Student: How does a binder grip a site that is part grease and part charge? The target, a bacterial periplasmic heavy metal sensor, offers a leucine-rich helix beside a helical surface studded with arginines and acids.

The target sequence is: MLVNTLNRILTGLMVLLPVAAAAQDVPVGKWWQDSRVTHQLNLSPAEIEKLDQAYIENRRRLIQKKSDVEAQQFELEAIIEKKQFDERAAQQQFQRLENERTNLSRSRFQFLMEVRKILGPDRFQNLRNIYEGAPPASPQGNKSRTHSPRQQP

The starting minibinder is: SMEALKALYRFLARQFTKSTLSFARRFLSGQPVTSQEIRDLIEQGEELYAVARQVGNDLVADTAKRIIELFKQFLADFEAEMRRRRAAQ

Predicted starting complex, target first:
Amino acid sequence: MLVNTLNRILTGLMVLLPVAAAAQDVPVGKWWQDSRVTHQLNLSPAEIEKLDQAYIENRRRLIQKKSDVEAQQFELEAIIEKKQFDERAAQQQFQRLENERTNLSRSRFQFLMEVRKILGPDRFQNLRNIYEGAPPASPQGNKSRTHSPRQQP
Amino acid sequence: SMEALKALYRFLARQFTKSTLSFARRFLSGQPVTSQEIRDLIEQGEELYAVARQVGNDLVADTAKRIIELFKQFLADFEAEMRRRRAAQ
Repeated sequence: MLVNTLNRILTGLMVLLPVAAAAQDVPVGKWWQDSRVTHQLNLSPAEIEKLDQAYIENRRRLIQKKSDVEAQQFELEAIIEKKQFDERAAQQQFQRLENERTNLSRSRFQFLMEVRKILGPDRFQNLRNIYEGAPPASPQGNKSRTHSPRQQP
Repeated sequence: SMEALKALYRFLARQFTKSTLSFARRFLSGQPVTSQEIRDLIEQGEELYAVARQVGNDLVADTAKRIIELFKQFLADFEAEMRRRRAAQ
């Protein structure tokens, strides 16, 4: 039952694979505190501080925006639960909820863009190679074989 | 801009895919999972659905909507199973 539903989810997920493969992302967590990563990327103390600050500001922003989404979801639920259902009010509130979800999504992406700004394009690609094993974007992706990050906490 | 929106769209698709695969791997190997993780996946799916509609990719939008509904079914069944386990102790 649970496994069957999960298998159906995984089947549907295959539709997303080409889009997901074209995306850029960064590793989860504070990877800039791993000394192997800081040495491989040649991060300066100033760059580590910038990454710390960008992370903190993004975390604060995400907390607020998650709360904003929850508030809009609550308001929609309140409209739906009223004895006299107001379809126009529900539709307007649904649009507010969708807008707040987009704002939350932009905030998730904003940290990725800040990391790229701090590292520059070459080190951003090297970061991805450390954690994903993806070759460089060049036709000849031979550089990634000399480092294999080990799982750290 | 449309290019920024497409970059966000790809990012959300990757995030949802990786999160779903990670969850599935942990669940199928018997590792502990929580209702909150499933709710977080549902929210990630809703985020992808919203942006997929904005970029006009109907296939991805319809797929995200279907996966969201399956995760909602999964969550309901998961919470019922957890209640049964607590009652049986």

Tutor: It has to cover the nonpolar helix without leaving nearby charges buried and unpaired. All the structures and outcomes here come from a computational model, so they are plausible predictions that no measurement has verified.

Student: Take A7G/Q54K. Binder Ala7, in helix 1, rests against target Phe109, and Gln54, in helix 2, hydrogen-bonds to target Thr102.

Tutor: The mutant scores level with the start, which remains the working design. Gly7 only grazes Phe109, while Lys54 keeps the hydrogen bond. Either long polar side chain can apparently serve Thr102.

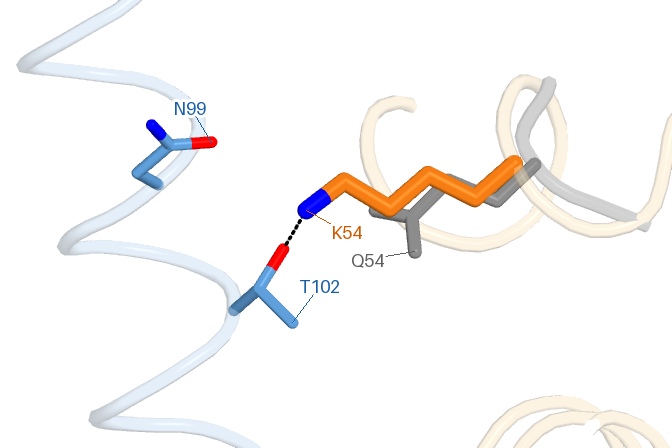
Q54K near target Asn99 and Thr102, with the old side chain gray, the new one orange and target residues blue. The close-ups each come from a single predicted structure, whose polar contacts are dashed; the text follows the consensus of the predictions, so the two can differ.

Student: What about Q15N/E43P/E47M? Binder Gln15 brushes target Arg108, and Glu43 forms a salt bridge with target Arg101. Glu47 pairs with Arg108, hydrogen-bonds to Ser105 and lies against Leu104.

Tutor: It is predicted to bind far worse. None of the new residues holds a contact, and the binder shifts. Its Arg14 gains a bond to the backbone of target Ala23, but its Leu8 and Leu12 leave Ser105, and its Phe11 leaves Arg108. Losing the acids probably matters, though proline may also distort helix 2.

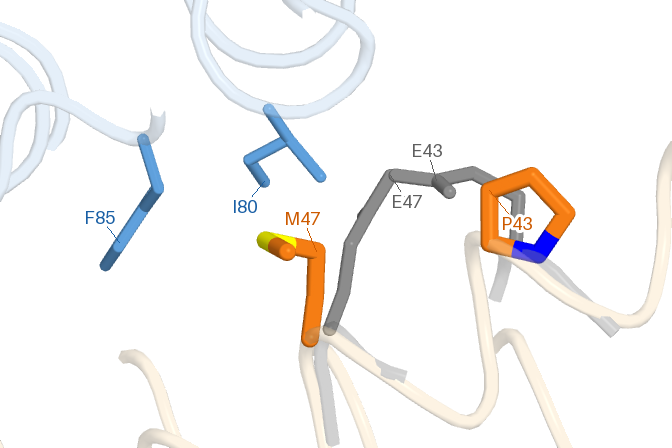
E47M and E43P with target Ile80 and Phe85, the old binder laid onto the new pose.

Student: And L12F/R66N? Binder Leu12 sits on target Ser105, and Arg66, in helix 3, is close to the like charge of target Arg8.

Tutor: That scores far below the working design. Asn66 makes no lasting contact, and Phe12 moves onto target Arg108. Binder Thr17 picks up target Ala20, but Phe11 loses Arg108 and Glu47 loses its bond to Ser105. The larger ring may crowd its neighbors, outweighing any relief from repulsion.

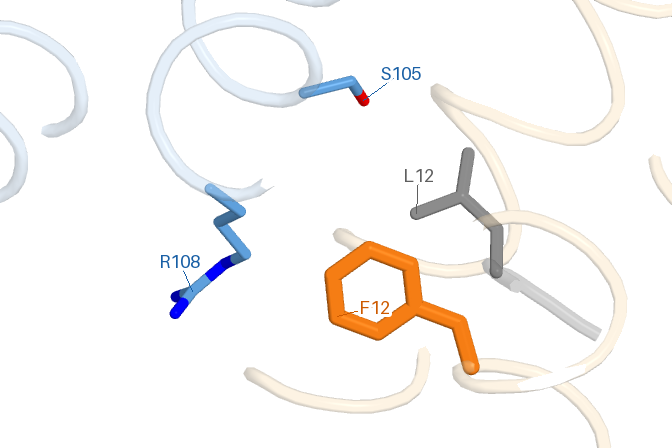
L12F with target Ser105 and Arg108.

Student: In Q54Y/F71Y, the binder residues replaced are the partner of target Thr102 and a helix 3 ring that touches target Ile9.

Tutor: Predicted binding is far worse, and the model cannot place the binder reliably, so there are no new contacts to read. Tyr54 might be too bulky where the slimmer lysine fits, or the hydroxyl of Tyr71 might be stranded in nonpolar surroundings.

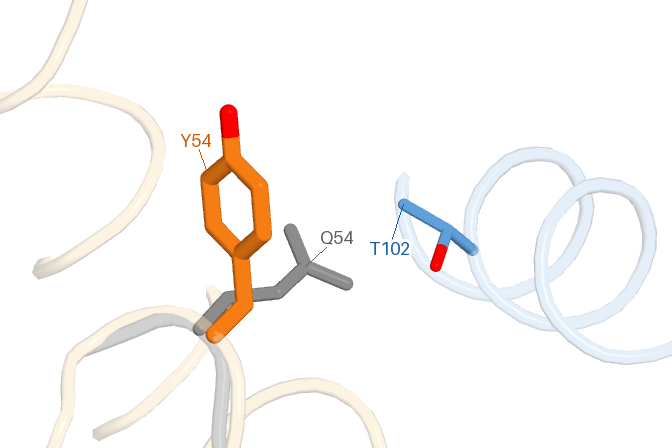
Q54Y near target Thr102, the mutant laid onto the earlier design's pose.

Student: How does F11I/L21F fare? Binder Phe11 lies against target Arg108, Phe109 and Leu112, and Leu21 meets target Leu13.

Tutor: It falls far below the working design, again with no trustworthy arrangement of the chains. Isoleucine may fail to fill the space of a flat ring, and phenylalanine may overfill a leucine's place, but the effects cannot be separated.

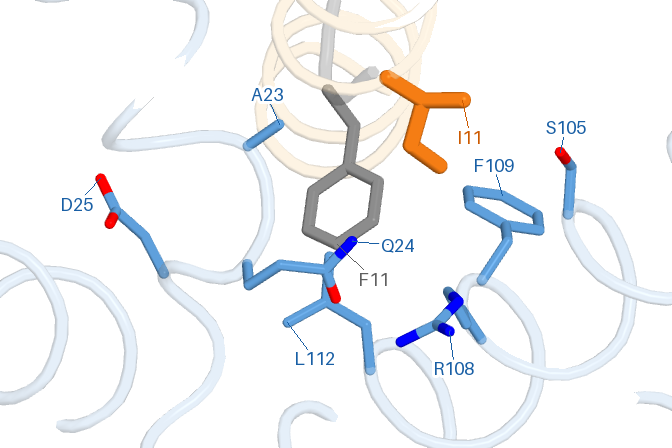
F11I with target Ala23, Gln24, Asp25, Ser105, Arg108, Phe109 and Leu112.

Student: Then A4E. Binder Ala4, near the beginning of helix 1, has no regular partner on the target.

Tutor: This mutant scores above the start and becomes the working design. Glu4 has no regular partner either, so contacts do not explain the gain. An acid might stabilize the helix's amino end or suit the positive target surface nearby.

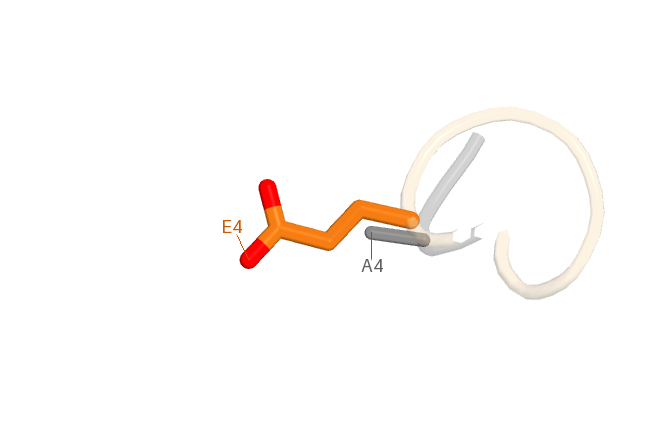
A4E, with no target residue close enough to be drawn.

Student: Consider L8M/R14K. Binder Leu8 touches target Ser105, Arg106 and Phe109. Arg14 lies along target Ala20 and Ala23, bonds to the Ala20 backbone, and forms salt bridges with Asp25 and Glu132.

Tutor: The pair is predicted to bind better, and both substitutions are carried forward. Met8 keeps the leucine's partners. Lys14 retains the salt bridges, although it loses the backbone bond and sits near the positive target Arg128. Flexible methionine may fit more comfortably, but the contacts show no clear cause, and neither substitution can take the credit alone.

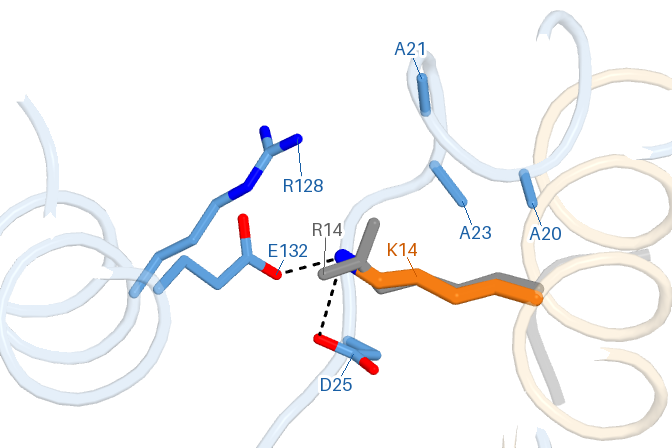
R14K with target Ala20, Ala21, Ala23, Asp25, Arg128 and Glu132.

Student: What happens with Y49F/A50G/I67V? Binder Tyr49 and Ala50 just skim target Glu98, while Ile67 nestles against target Gly12 and Leu13.

Tutor: It scores below the working design. Phe49 loses its light contact, Gly50 still skims Glu98, and Val67 keeps Gly12 but no longer reaches Leu13. The shorter side chain plausibly leaves a gap, and glycine may loosen helix 2.

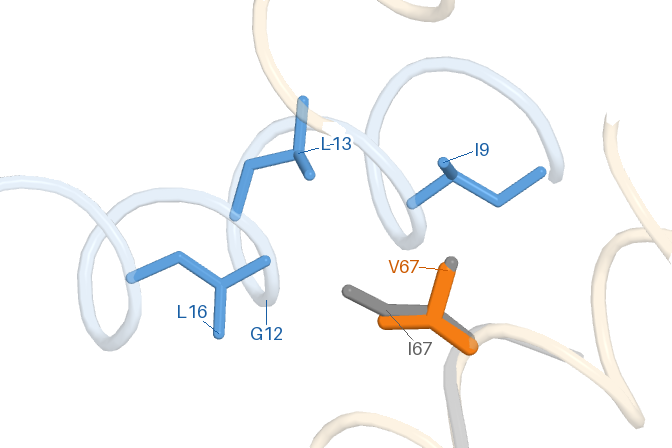
I67V with target Ile9, Gly12, Leu13 and Leu16.

Student: Now K14M/R53Y. Binder Lys14 pairs with target Asp25 and Glu132, and Arg53 with target Glu98.

Tutor: The mutant is predicted to bind far worse. Met14 still lies against target Ala20, Ala23 and Asp25, but has no charge for salt bridges, and Tyr53 finds no stable partner. Covering this surface seems a poor substitute for pairing its acids, though the loss could come from either position.

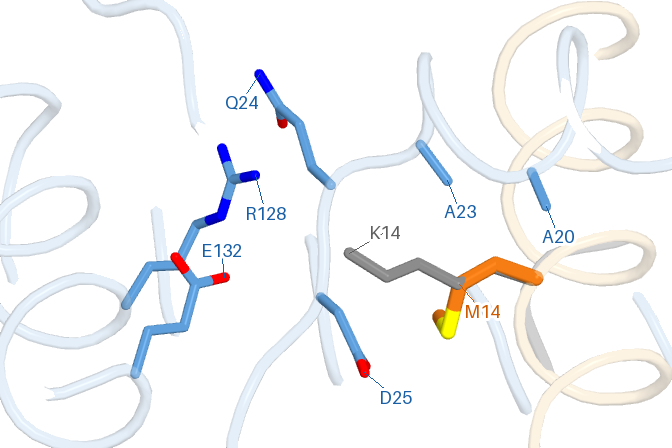
K14M with target Ala20, Ala23, Gln24, Asp25, Arg128 and Glu132.

Student: What does T17V do? Binder Thr17 touches Leu13 on the target's nonpolar helix.

Tutor: It scores about the same, so the threonine stays. Val17 keeps Leu13 and adds target Leu16, Leu17 and Ala20. Exchanging a hydroxyl for a methyl suits that surface, yet broader contact need not improve the prediction.

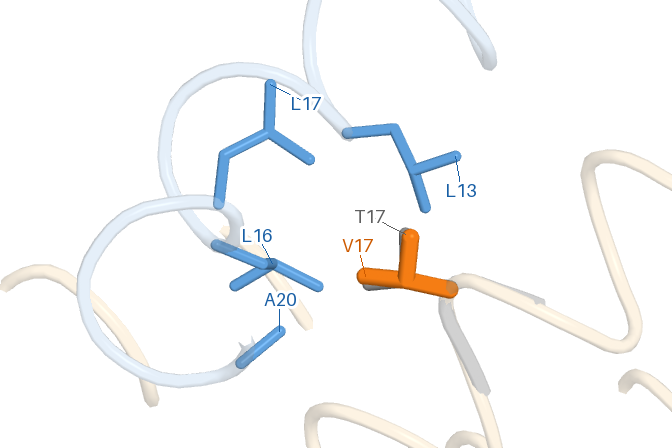
T17V with target Leu13, Leu16, Leu17 and Ala20.

Student: And R86A? Binder Arg86, toward the end of helix 3, makes no consistent contact with the target.

Tutor: Predicted binding is essentially unchanged, and the arginine is kept. Ala86 is also clear of the target, which probably explains the indifference.

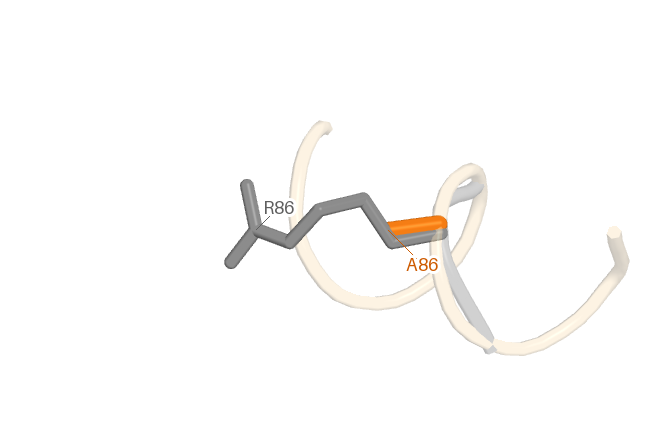
R86A, with no target residue near enough to be shown.

Student: Take L12F/Y49F/D77M. Binder Leu12 rests on target Ser105, Tyr49 grazes target Glu98, and Asp77 touches target Met1 and Leu2.

Tutor: This one lands far below the working design. Met77 extends to target Thr5, Phe49 loses contact, and Phe12 touches both Ser105 and Arg108. Binder Glu4 gains a salt bridge with target Arg106, while Glu43 loses its own with Arg101. Both mutants carrying Phe12 fare badly, which casts suspicion on its bulk, although it never appears alone.

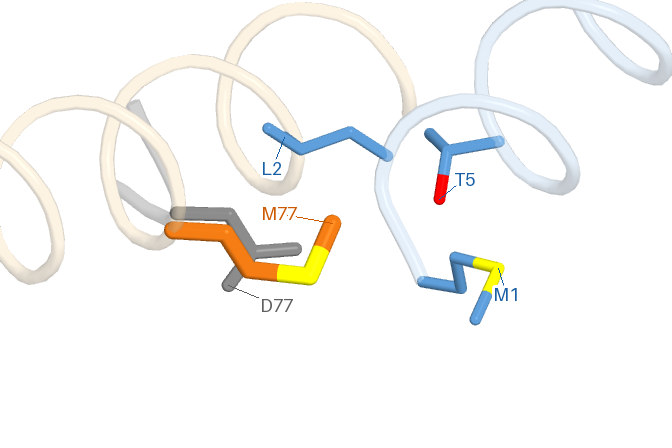
D77M with target Met1, Leu2 and Thr5.

Student: How about E43S/R53K? In binder helix 2, Glu43 pairs with target Arg101 and Arg53 with target Glu98.

Tutor: The prediction is for far worse binding. Ser43 merely brushes target Leu104, and Lys53 fails to hold Glu98. Binder Phe23 gains contact with target Leu6, but the lost salt bridges likely count for more. Lysine preserves the pairing at position 14 and not here, so position 53 may need arginine's reach.

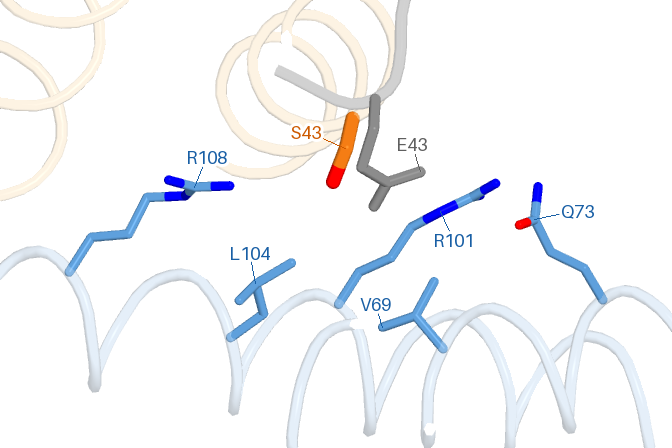
E43S with target Val69, Gln73, Arg101, Leu104 and Arg108.

Student: What of A7E/Y9M/E46Y? Binder Ala7 touches target Phe109, Tyr9 touches target Val19, and Glu46, in the working design, forms a salt bridge with target Arg101.

Tutor: It scores above the working design and replaces it. Glu7 keeps Phe109 and adds a salt bridge with target Arg116. Met9 only grazes Val19, and Tyr46 lies against Arg101 without a charge pair. Elsewhere, binder Lys14 bonds to the backbone of target Ala23, and Thr63 trades target Gly12 for Leu16. The new salt bridge is an appealing explanation, but it comes bundled with the other changes.

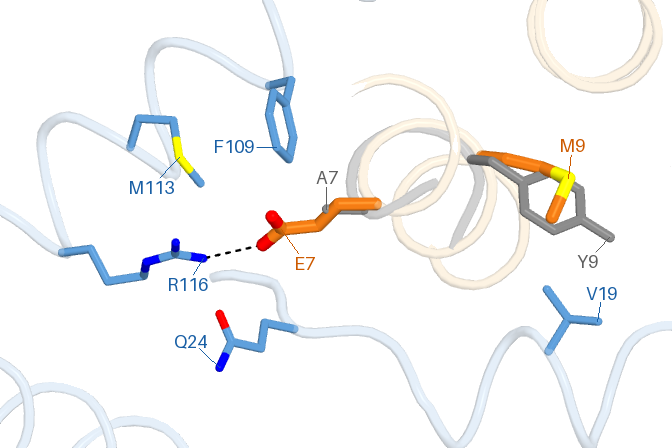
A7E and Y9M with target Val19, Gln24, Phe109, Met113 and Arg116.

Student: And T17P/L28F/V51R? Binder Thr17 meets target Leu13, Leu28 meets target Val3 and Leu6, and Val51 lightly touches target Thr102 and Ser105.

Tutor: That mutant is predicted to bind far worse, and the model finds no convincing placement for it. Since valine is tolerated at position 17, proline's disruption of the helix backbone is a reasonable suspect. The added bulk at 28 or the charge at 51 could also be responsible.

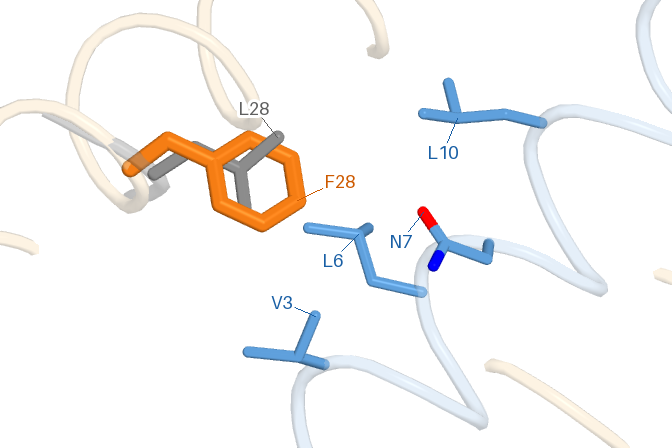
L28F with target Val3, Leu6, Asn7 and Leu10, the mutant laid onto the earlier design's pose.

Student: Which design comes out best overall?

Tutor: The one carrying A4E/A7E/L8M/Y9M/R14K/E46Y. It scores far above the start, and its interface is predicted with confidence.

Its sequence is: SMEELKEMMRFLAKQFTKSTLSFARRFLSGQPVTSQEIRDLIEQGYELYAVARQVGNDLVADTAKRIIELFKQFLADFEAEMRRRRAAQ

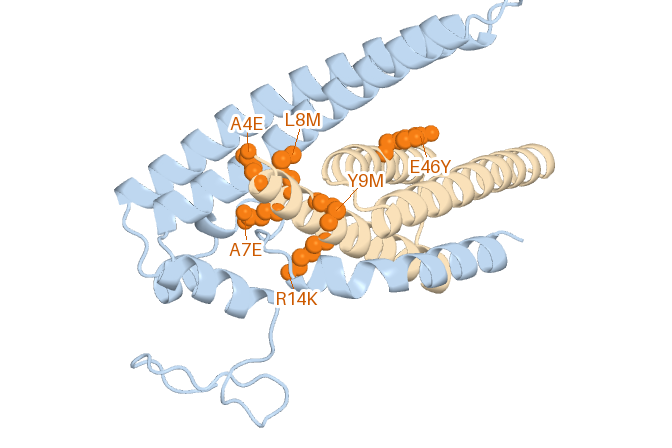
The whole final complex, with the target pale blue, the binder pale orange and the side chains that differ from the start as orange spheres.

Student: So what does this target want from a binder?

Tutor: The predictions favor a nonpolar groove for the target helix from Leu2 to Val19, lined by binder Phe16, Leu21, Phe27, Leu28, Ile67, Leu70, Phe71 and Phe74. Beside it, binder Met8, Phe11 and Leu12 cover the target patch around Ser105 and Phe109.

They also favor matched charges. Binder acids at 7, 43 and 47 meet target Arg116, Arg101 and Arg108. Lysine at 14 meets target Asp25 and Glu132, arginine at 53 meets Glu98, and a long polar side chain at 54 bonds to Thr102. Glutamate at 4 helps for unclear reasons, while position 46 can do without its acid.

The things to avoid are inferred from combined substitutions: breaking the charge pairs at 14, 43, 47 and 53, putting proline inside a helix, shrinking the side chains at 11 and 67, and adding aromatic bulk at 12, 21, 28 or 54.